# Mutating a nanobody against a UPF0033 domain-containing protein

The target is a UPF0033 domain-containing protein from Alphaproteobacteria.

Target sequence: MTARHRHFLDATGLVCPLPVLRARKVLQHMPEGAMLCITVTDDKAPRDFEDFCRDGGHKLESVTPVMDGIEIVILCGPKPPEEKEIAR

Starting nanobody, numbered sequentially: QVQLVESGGGLVQAGGSLRLACIASGRTSSIRVVAWFRQAPGKEREFVAAITLRGGNTYYGESVKGRFTISRDNAKNTVYLQMNRLKPEDTAVYFCAAIAGTGYISEYGDGADFWGQGTQVTVSS

Predicted complex (target, then binder):
Amino acid sequence: MTARHRHFLDATGLVCPLPVLRARKVLQHMPEGAMLCITVTDDKAPRDFEDFCRDGGHKLESVTPVMDGIEIVILCGPKPPEEKEIAR
Amino acid sequence: QVQLVESGGGLVQAGGSLRLACIASGRTSSIRVVAWFRQAPGKEREFVAAITLRGGNTYYGESVKGRFTISRDNAKNTVYLQMNRLKPEDTAVYFCAAIAGTGYISEYGDGADFWGQGTQVTVSS
């Protein structure tokens, strides 16, 4: 519970909306409080992720330039009510 | 469709170095993330390091940060783990894992599509 477990997703080479769609799918299966570390190359992705996190109840922790792209880190927010047993 | 084979393990004295390789074969063009994990007898599997193959971003477990370096050679379909200043606590079977396409891999190994069979690293005091 207190440890922030990172999940690693490489979405480089993908253009909008694909990076966000991939992240949404991964976040649906992540526990609240876990971190998603995403690498992207589309310059529009940071803004898309700002909107996505706001609308989806996730926290955008950081947007950081890296050697071959942009790293986006998202803190996974509360799960929606009635989330059927995303049976693990 | 992807096979991973680890190599480079062995016996080394404390303070020494080893370089592990994770060699991928098969449909390797789809691999996007490779990670190293380790497991000592009686312990849970521990995250060691991960690298995104296209972006080259690296991530490390706290117990190895500053001592281990993960790198890639995409032309050889190989990911390396350079292990320096080895300690007896680093003794474990080391596994590489990979995810392809649209998937992810967690620090617990969840989501990984492919796993190697492991290579033993033993650090004597």
């Amino acid at each position: 519970m207190t440890a922030r477990h990172r999940h690693f997703l490489d979405a480089t080479g993908l253009v909008c909306p694909l990076p966000v769609l991939r992240a949404r799918k991964v976040l649906q299966h992540m526990p609240e409080g876990a971190m998603l570390c995403i690498t992207v190359t589309d310059d529009k992705a940071p803004r898309d992720f700002e909107d996505f996190c706001r609308d989806g109840g996730h926290k955008l922790e950081s947007v950081t330039p890296v050697m071959d792209g942009i790293e986006i880190v998202i803190l996974c927010g509360p799960k929606p009510p009635e989330e059927k047993e995303i049976a693990r | 469709q992807v096979q991973l084979v680890e190599s480079g393990g062995g016996l080394v004295q404390a303070g020494g170095s080893l370089r592990l390789a994770c060699i991928a074969s098969g449909r390797t063009s789809s691999i996007r993330v490779v990670a190293w994990f380790r497991q000592a007898p009686g312990k849970e599997r521990e995250f060691v390091a991960a690298i995104t193959l296209r972006g080259g971003n690296t991530y490390y477990g706290e117990s190895v940060k500053g001592r281990f370096t993960i790198s890639r050679d995409n032309a050889k379909n190989t990911v390396y783990l350079q292990m320096n200043r080895l300690k007896p606590e680093d003794t474990a079977v080391y596994f590489c894992a990979a995810i392809a396409g649209t998937g992810y891999i967690s620090e617990y190994g969840d989501g990984a599509d492919f796993w190697g069979q492991g290579t033993q690293v033993t650090v004597s005091s």

All structures and binding changes here are computed predictions, not measurements.

## 1. T102V

The binder's T102, in CDR3, rests against target R22. Does T102V improve predicted binding?

Yes, greatly, and it becomes the best design so far. Valine keeps R22 and adds target L14. Replacing a hydroxyl with a methyl probably suits this leucine and the arginine's hydrocarbon stem.

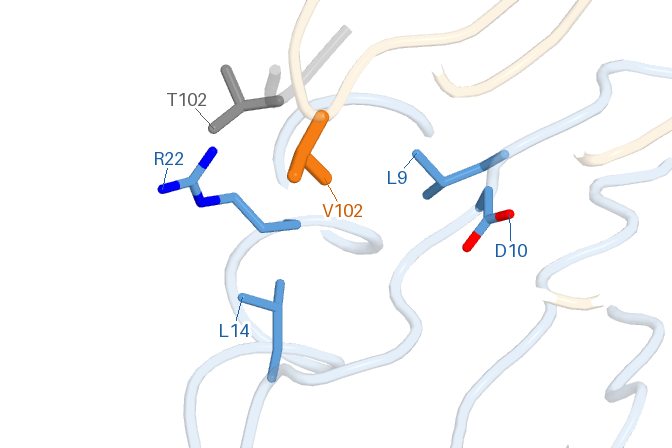
T102V near target L14 and R22, with the old side chain gray, the new one orange and target residues blue. Each close-up shows one of several predicted models, with close polar atoms joined by dashes; only those that persist from model to model count as bonds in the text.

## 2. V102Q

The new V102 touches target L14 and R22. Is V102Q predicted to bind more strongly or more weakly than the best design so far?

More weakly, so valine stays. Glutamine hydrogen-bonds to R22 but loses L14, suggesting that nonpolar contact is worth more here.

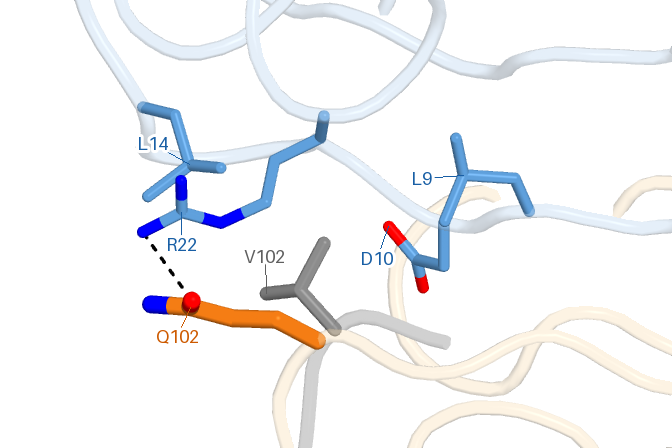
V102Q near target L14 and R22.

## 3. Y104F and E107G

In CDR3, Y104 lies against target H7 and V26. E107 touches target H5, R6 and F8, holding R6 through backbone hydrogen bonds and a salt bridge. Would you expect Y104F with E107G to help engagement?

No, it should hinder it severely, and no reliable bound structure emerges. Losing the salt bridge and loosening the backbone could explain this, though the missing tyrosine hydroxyl may also matter.

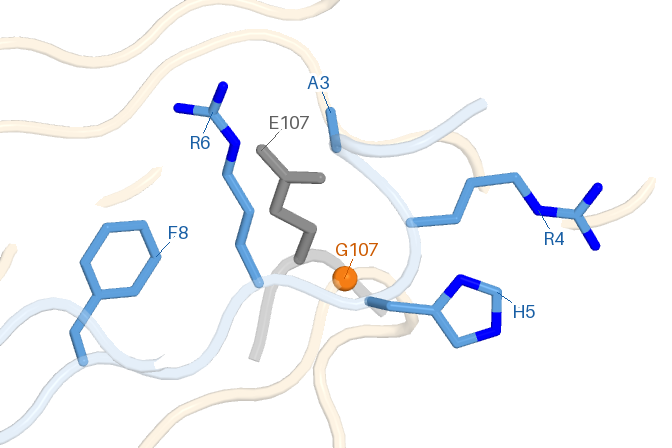
E107G near target H5, R6 and F8.

## 4. R54K and Y104D

In CDR2, R54 hydrogen-bonds to target D10 through its backbone, while Y104 meets target H7 and V26. Does R54K with Y104D improve predicted binding?

No, it is about the same, and neither is kept. Lysine preserves the backbone bond. Aspartate retains both neighbors and hydrogen-bonds to H7, perhaps offsetting the lost ring.

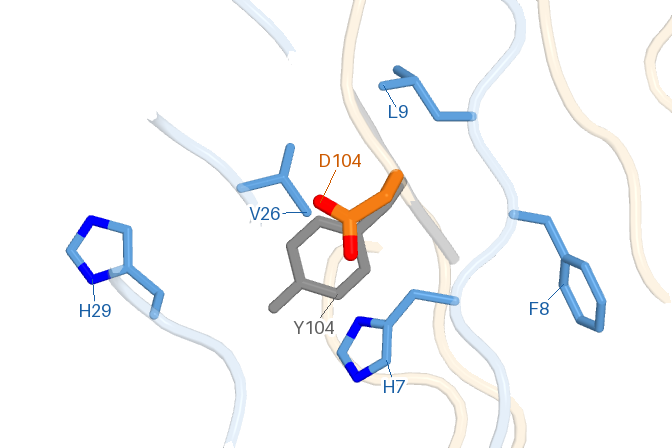
Y104D near target H7 and V26.

## 5. T52H

CDR2's T52 sits against target D10. Is T52H a stronger or weaker binder in the model?

Neither, so threonine stays. Histidine hydrogen-bonds to target D10 and T39, but the binder's R32 and R54 each lose a hydrogen bond to D10. Gains and losses may cancel.

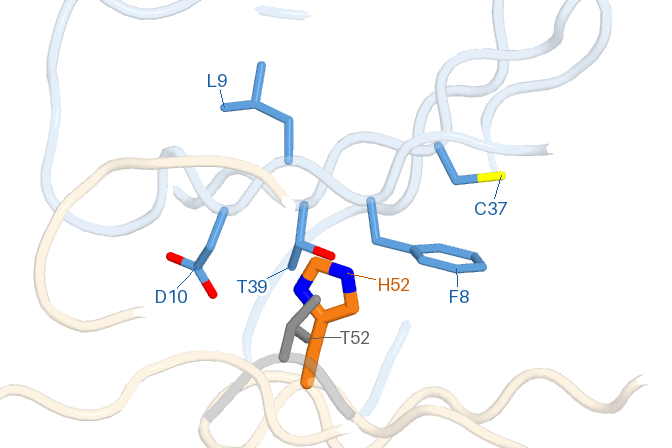
T52H near target D10 and T39.

## 6. R54G and S106D

R54 offers target D10 a backbone bond, and CDR3's S106 touches target H7. Would you expect R54G with S106D to aid binding?

Yes, it should, and both are carried forward. Glycine keeps the backbone bond, while aspartate retains H7 and hydrogen-bonds to target H5. The binder's T52 also gains a bond to target T39. An acid plausibly suits the two histidines, but neither mutation is tested alone.

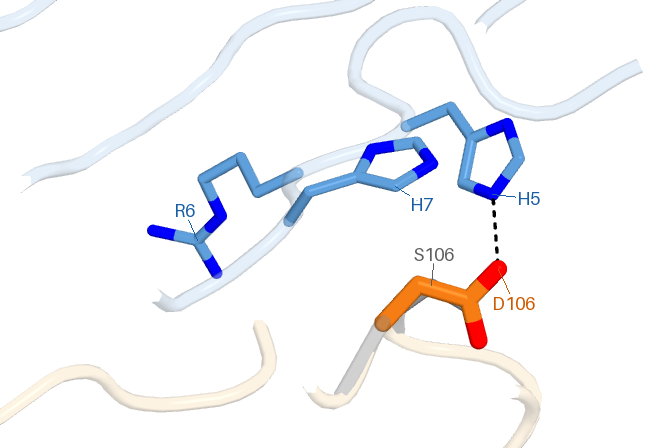
S106D near target H5 and H7.

## 7. T52F and G55I

T52 now contacts target D10 and T39, while nearby G55 only grazes the surface around target D68. Does T52F with G55I improve predicted binding?

No, it is a large regression. Phenylalanine reaches target F8, L9, D10 and T39, and isoleucine meets T12, T39, V66, D68 and G69. Two enlarged side chains converging on T39 may crowd the loop.

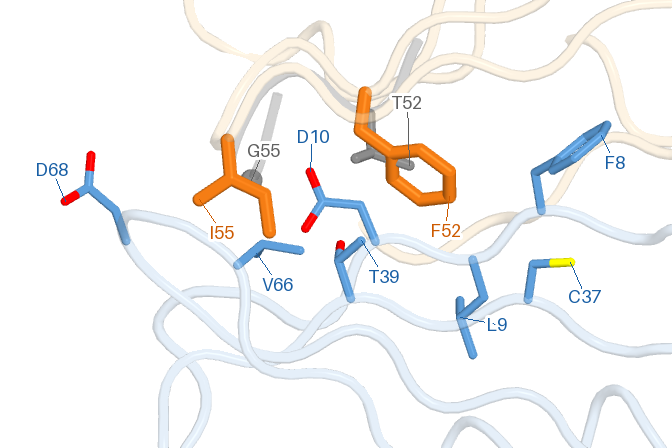
T52F and G55I near target F8, D10, T39 and D68.

## 8. G54R and Y104V

G54 bonds to target D10 through its backbone, and Y104 covers target H7 and V26. Is G54R with Y104V predicted to be stronger or weaker?

Much weaker. The restored arginine loses the D10 bond and hardly meets the target. Valine keeps both contacts and adds target L9, but may be a poor substitute for tyrosine's broad, polar-tipped ring. Either change could be responsible.

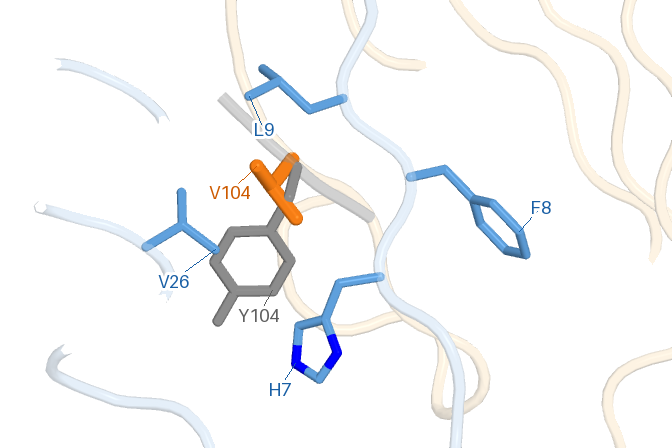
Y104V near target H7, L9 and V26.

## 9. V33I and T52F

CDR1's V33 touches target F8, and T52 contacts target D10 and T39. Would you expect V33I with T52F to help?

No, predicted engagement seems unaffected, and neither is kept. Isoleucine adds D10, and phenylalanine spans target F8, L9, D10 and T39. The binder's L53 and G54 lose backbone bonds to D10, possibly offsetting the extra packing.

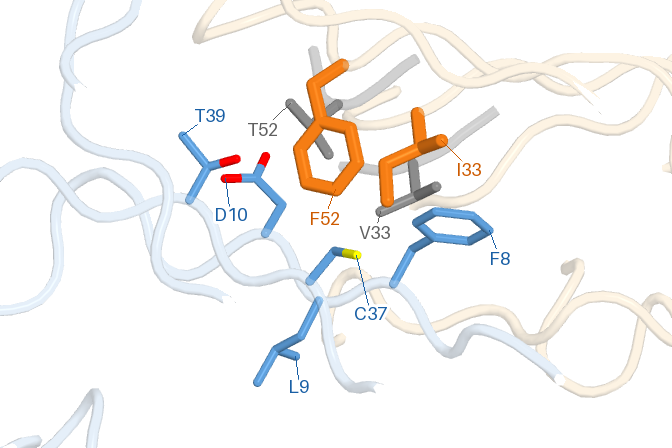
V33I and T52F near target F8, D10 and T39.

## 10. V33F and A50M

V33 and CDR2's A50 both lean on target F8. Does V33F with A50M improve predicted binding?

No, it falls sharply. Both still touch F8, and phenylalanine adds target L9 and D10, but the binder's T52 loses its hold on D10 and T39. The space around F8 may not accommodate this much bulk.

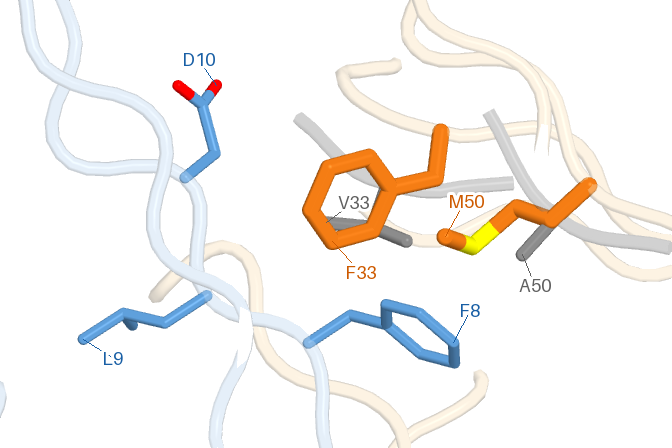
V33F and A50M near target F8, L9 and D10.

## 11. G54I and I105G

G54 makes its backbone bond to target D10, and CDR3's I105 pairs backbone to backbone with target F8. Is G54I with I105G modelled as stronger or weaker?

Far weaker, with no dependable placement on the target. A branched side chain might strain CDR2, or glycine might loosen CDR3's pairing with the target strand.

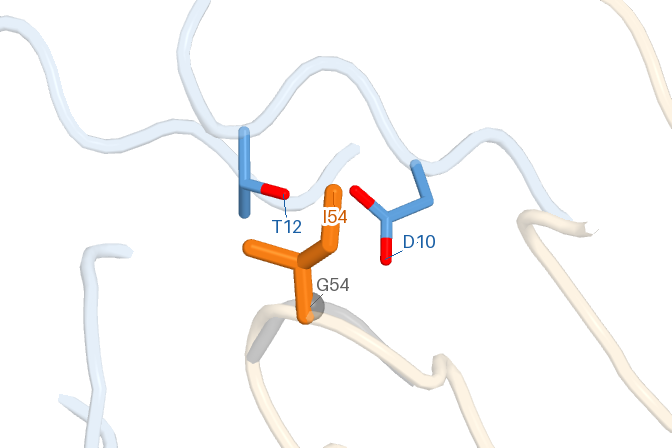
G54I, overlaid on the earlier design's pose, near target D10 and T12.

## 12. Y104M

Y104 rests on target H7 and V26. Would you expect Y104M alone to favor binding?

No, it should hinder it greatly. Methionine touches the same residues and nothing else shifts, so the contacts do not explain the drop. Tyrosine's rigid shape or polar tip may matter.

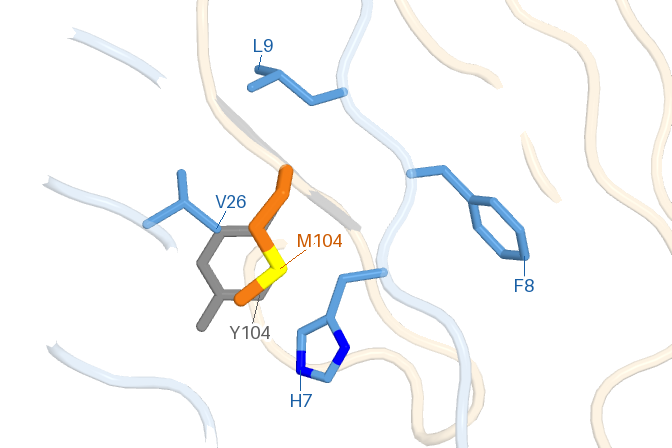
Y104M near target H7 and V26.

## 13. G54Y and Y104S

G54 holds target D10 by its backbone, and Y104 spans target H7 and V26. Does G54Y with Y104S improve predicted binding?

No, it is much worse. Y54 keeps the backbone bond, but serine scarcely reaches the target, and the binder's V102 loses target L14. Reduced CDR3 packing is a plausible cause, though Y54 may contribute.

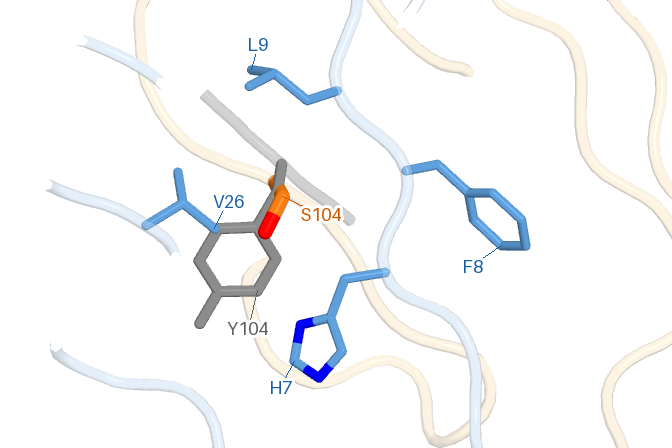
Y104S near target H7 and V26.

## 14. T52Q and D106V

T52 contacts target D10 and T39, while D106 touches target H7 and hydrogen-bonds to target H5. Is T52Q with D106V predicted to bind more strongly or more weakly?

Far more weakly, and the model finds no convincing complex. Valine's side chain cannot make the H5 bond, and flexible glutamine may fit poorly, but their effects cannot be separated.

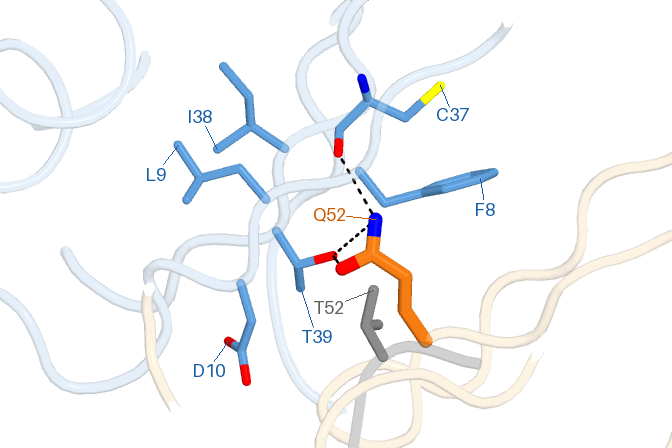
T52Q near target D10 and T39.

## 15. G55I

G55 only brushes the target around T39 and D68. Would you expect G55I by itself to help?

No, predicted binding is about unchanged, so glycine stays. Isoleucine meets target T12, T39, D68 and G69, while the binder's R72 loses a salt bridge to D68. Its tolerance here suggests that mutant 7 suffers from the combination.

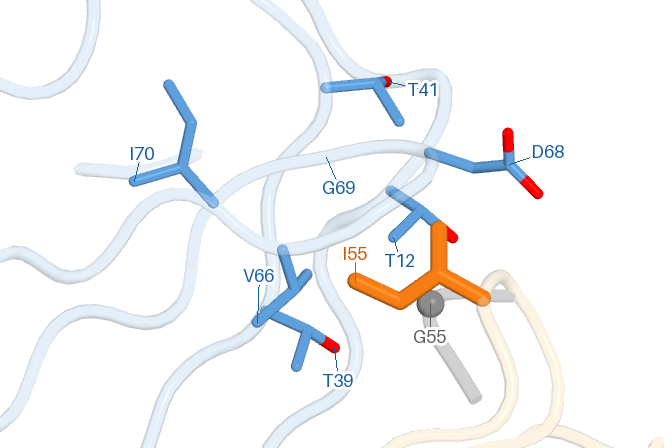
G55I near target T12, T39, D68 and G69.

## 16. T52F and I99K

T52 contacts target D10 and T39, whereas CDR3's I99 has no persistent target contact. Does T52F with I99K improve predicted binding?

Yes, and both are kept. Phenylalanine covers target F8, L9, D10 and T39, and the binder's N57 now supplies the hydrogen bond to T39. Lysine makes no lasting contact, so any effect is presumably indirect. Given mutants 7 and 9, T52F cannot take sole credit.

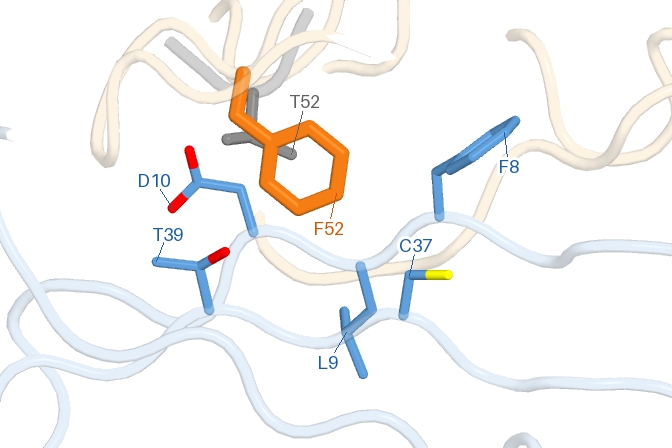
T52F near target F8, L9, D10 and T39.

## What this target wants

The best design overall carries T52F, R54G, I99K, T102V and S106D, and is predicted to bind far better than the start.

Final sequence: QVQLVESGGGLVQAGGSLRLACIASGRTSSIRVVAWFRQAPGKEREFVAAIFLGGGNTYYGESVKGRFTISRDNAKNTVYLQMNRLKPEDTAVYFCAAKAGVGYIDEYGDGADFWGQGTQVTVSS

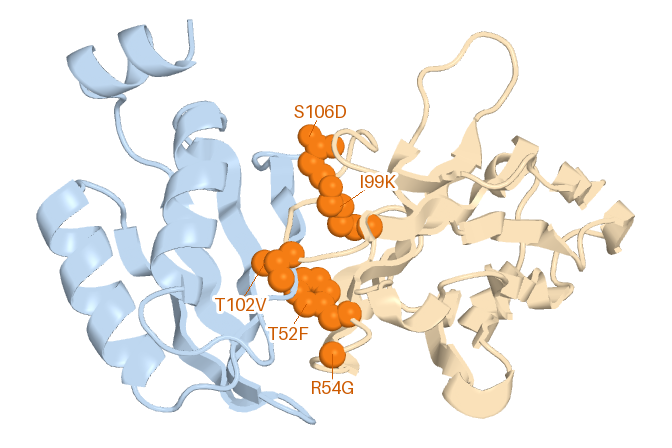
The final complex, with the target pale blue, the binder pale orange and side chains that differ from the start as orange spheres.

The predictions favor a CDR3 that pairs with the target's strand, through I105 at F8 and E107 at R6, where glutamate also forms a salt bridge. The binder's F47, A50, F52 and Y59 gather around target F8, while R32 and the CDR2 backbone hold target D10.

At binder position 102, they favor a small nonpolar side chain against target L14 and R22, the clearest single gain. Tyrosine is the safest choice at 104, although aspartate is tolerated alongside R54K. Aspartate at 106, facing the target's histidines, is favored together with glycine at 54, and phenylalanine at 52 together with lysine at 99.

They disfavor glutamine at 102, methionine at 104, and paired bulky residues at 33 and 50 or at 52 and 55. Glycine at 105 or 107 and valine or serine at 104 also look risky, though each appears only with a second mutation.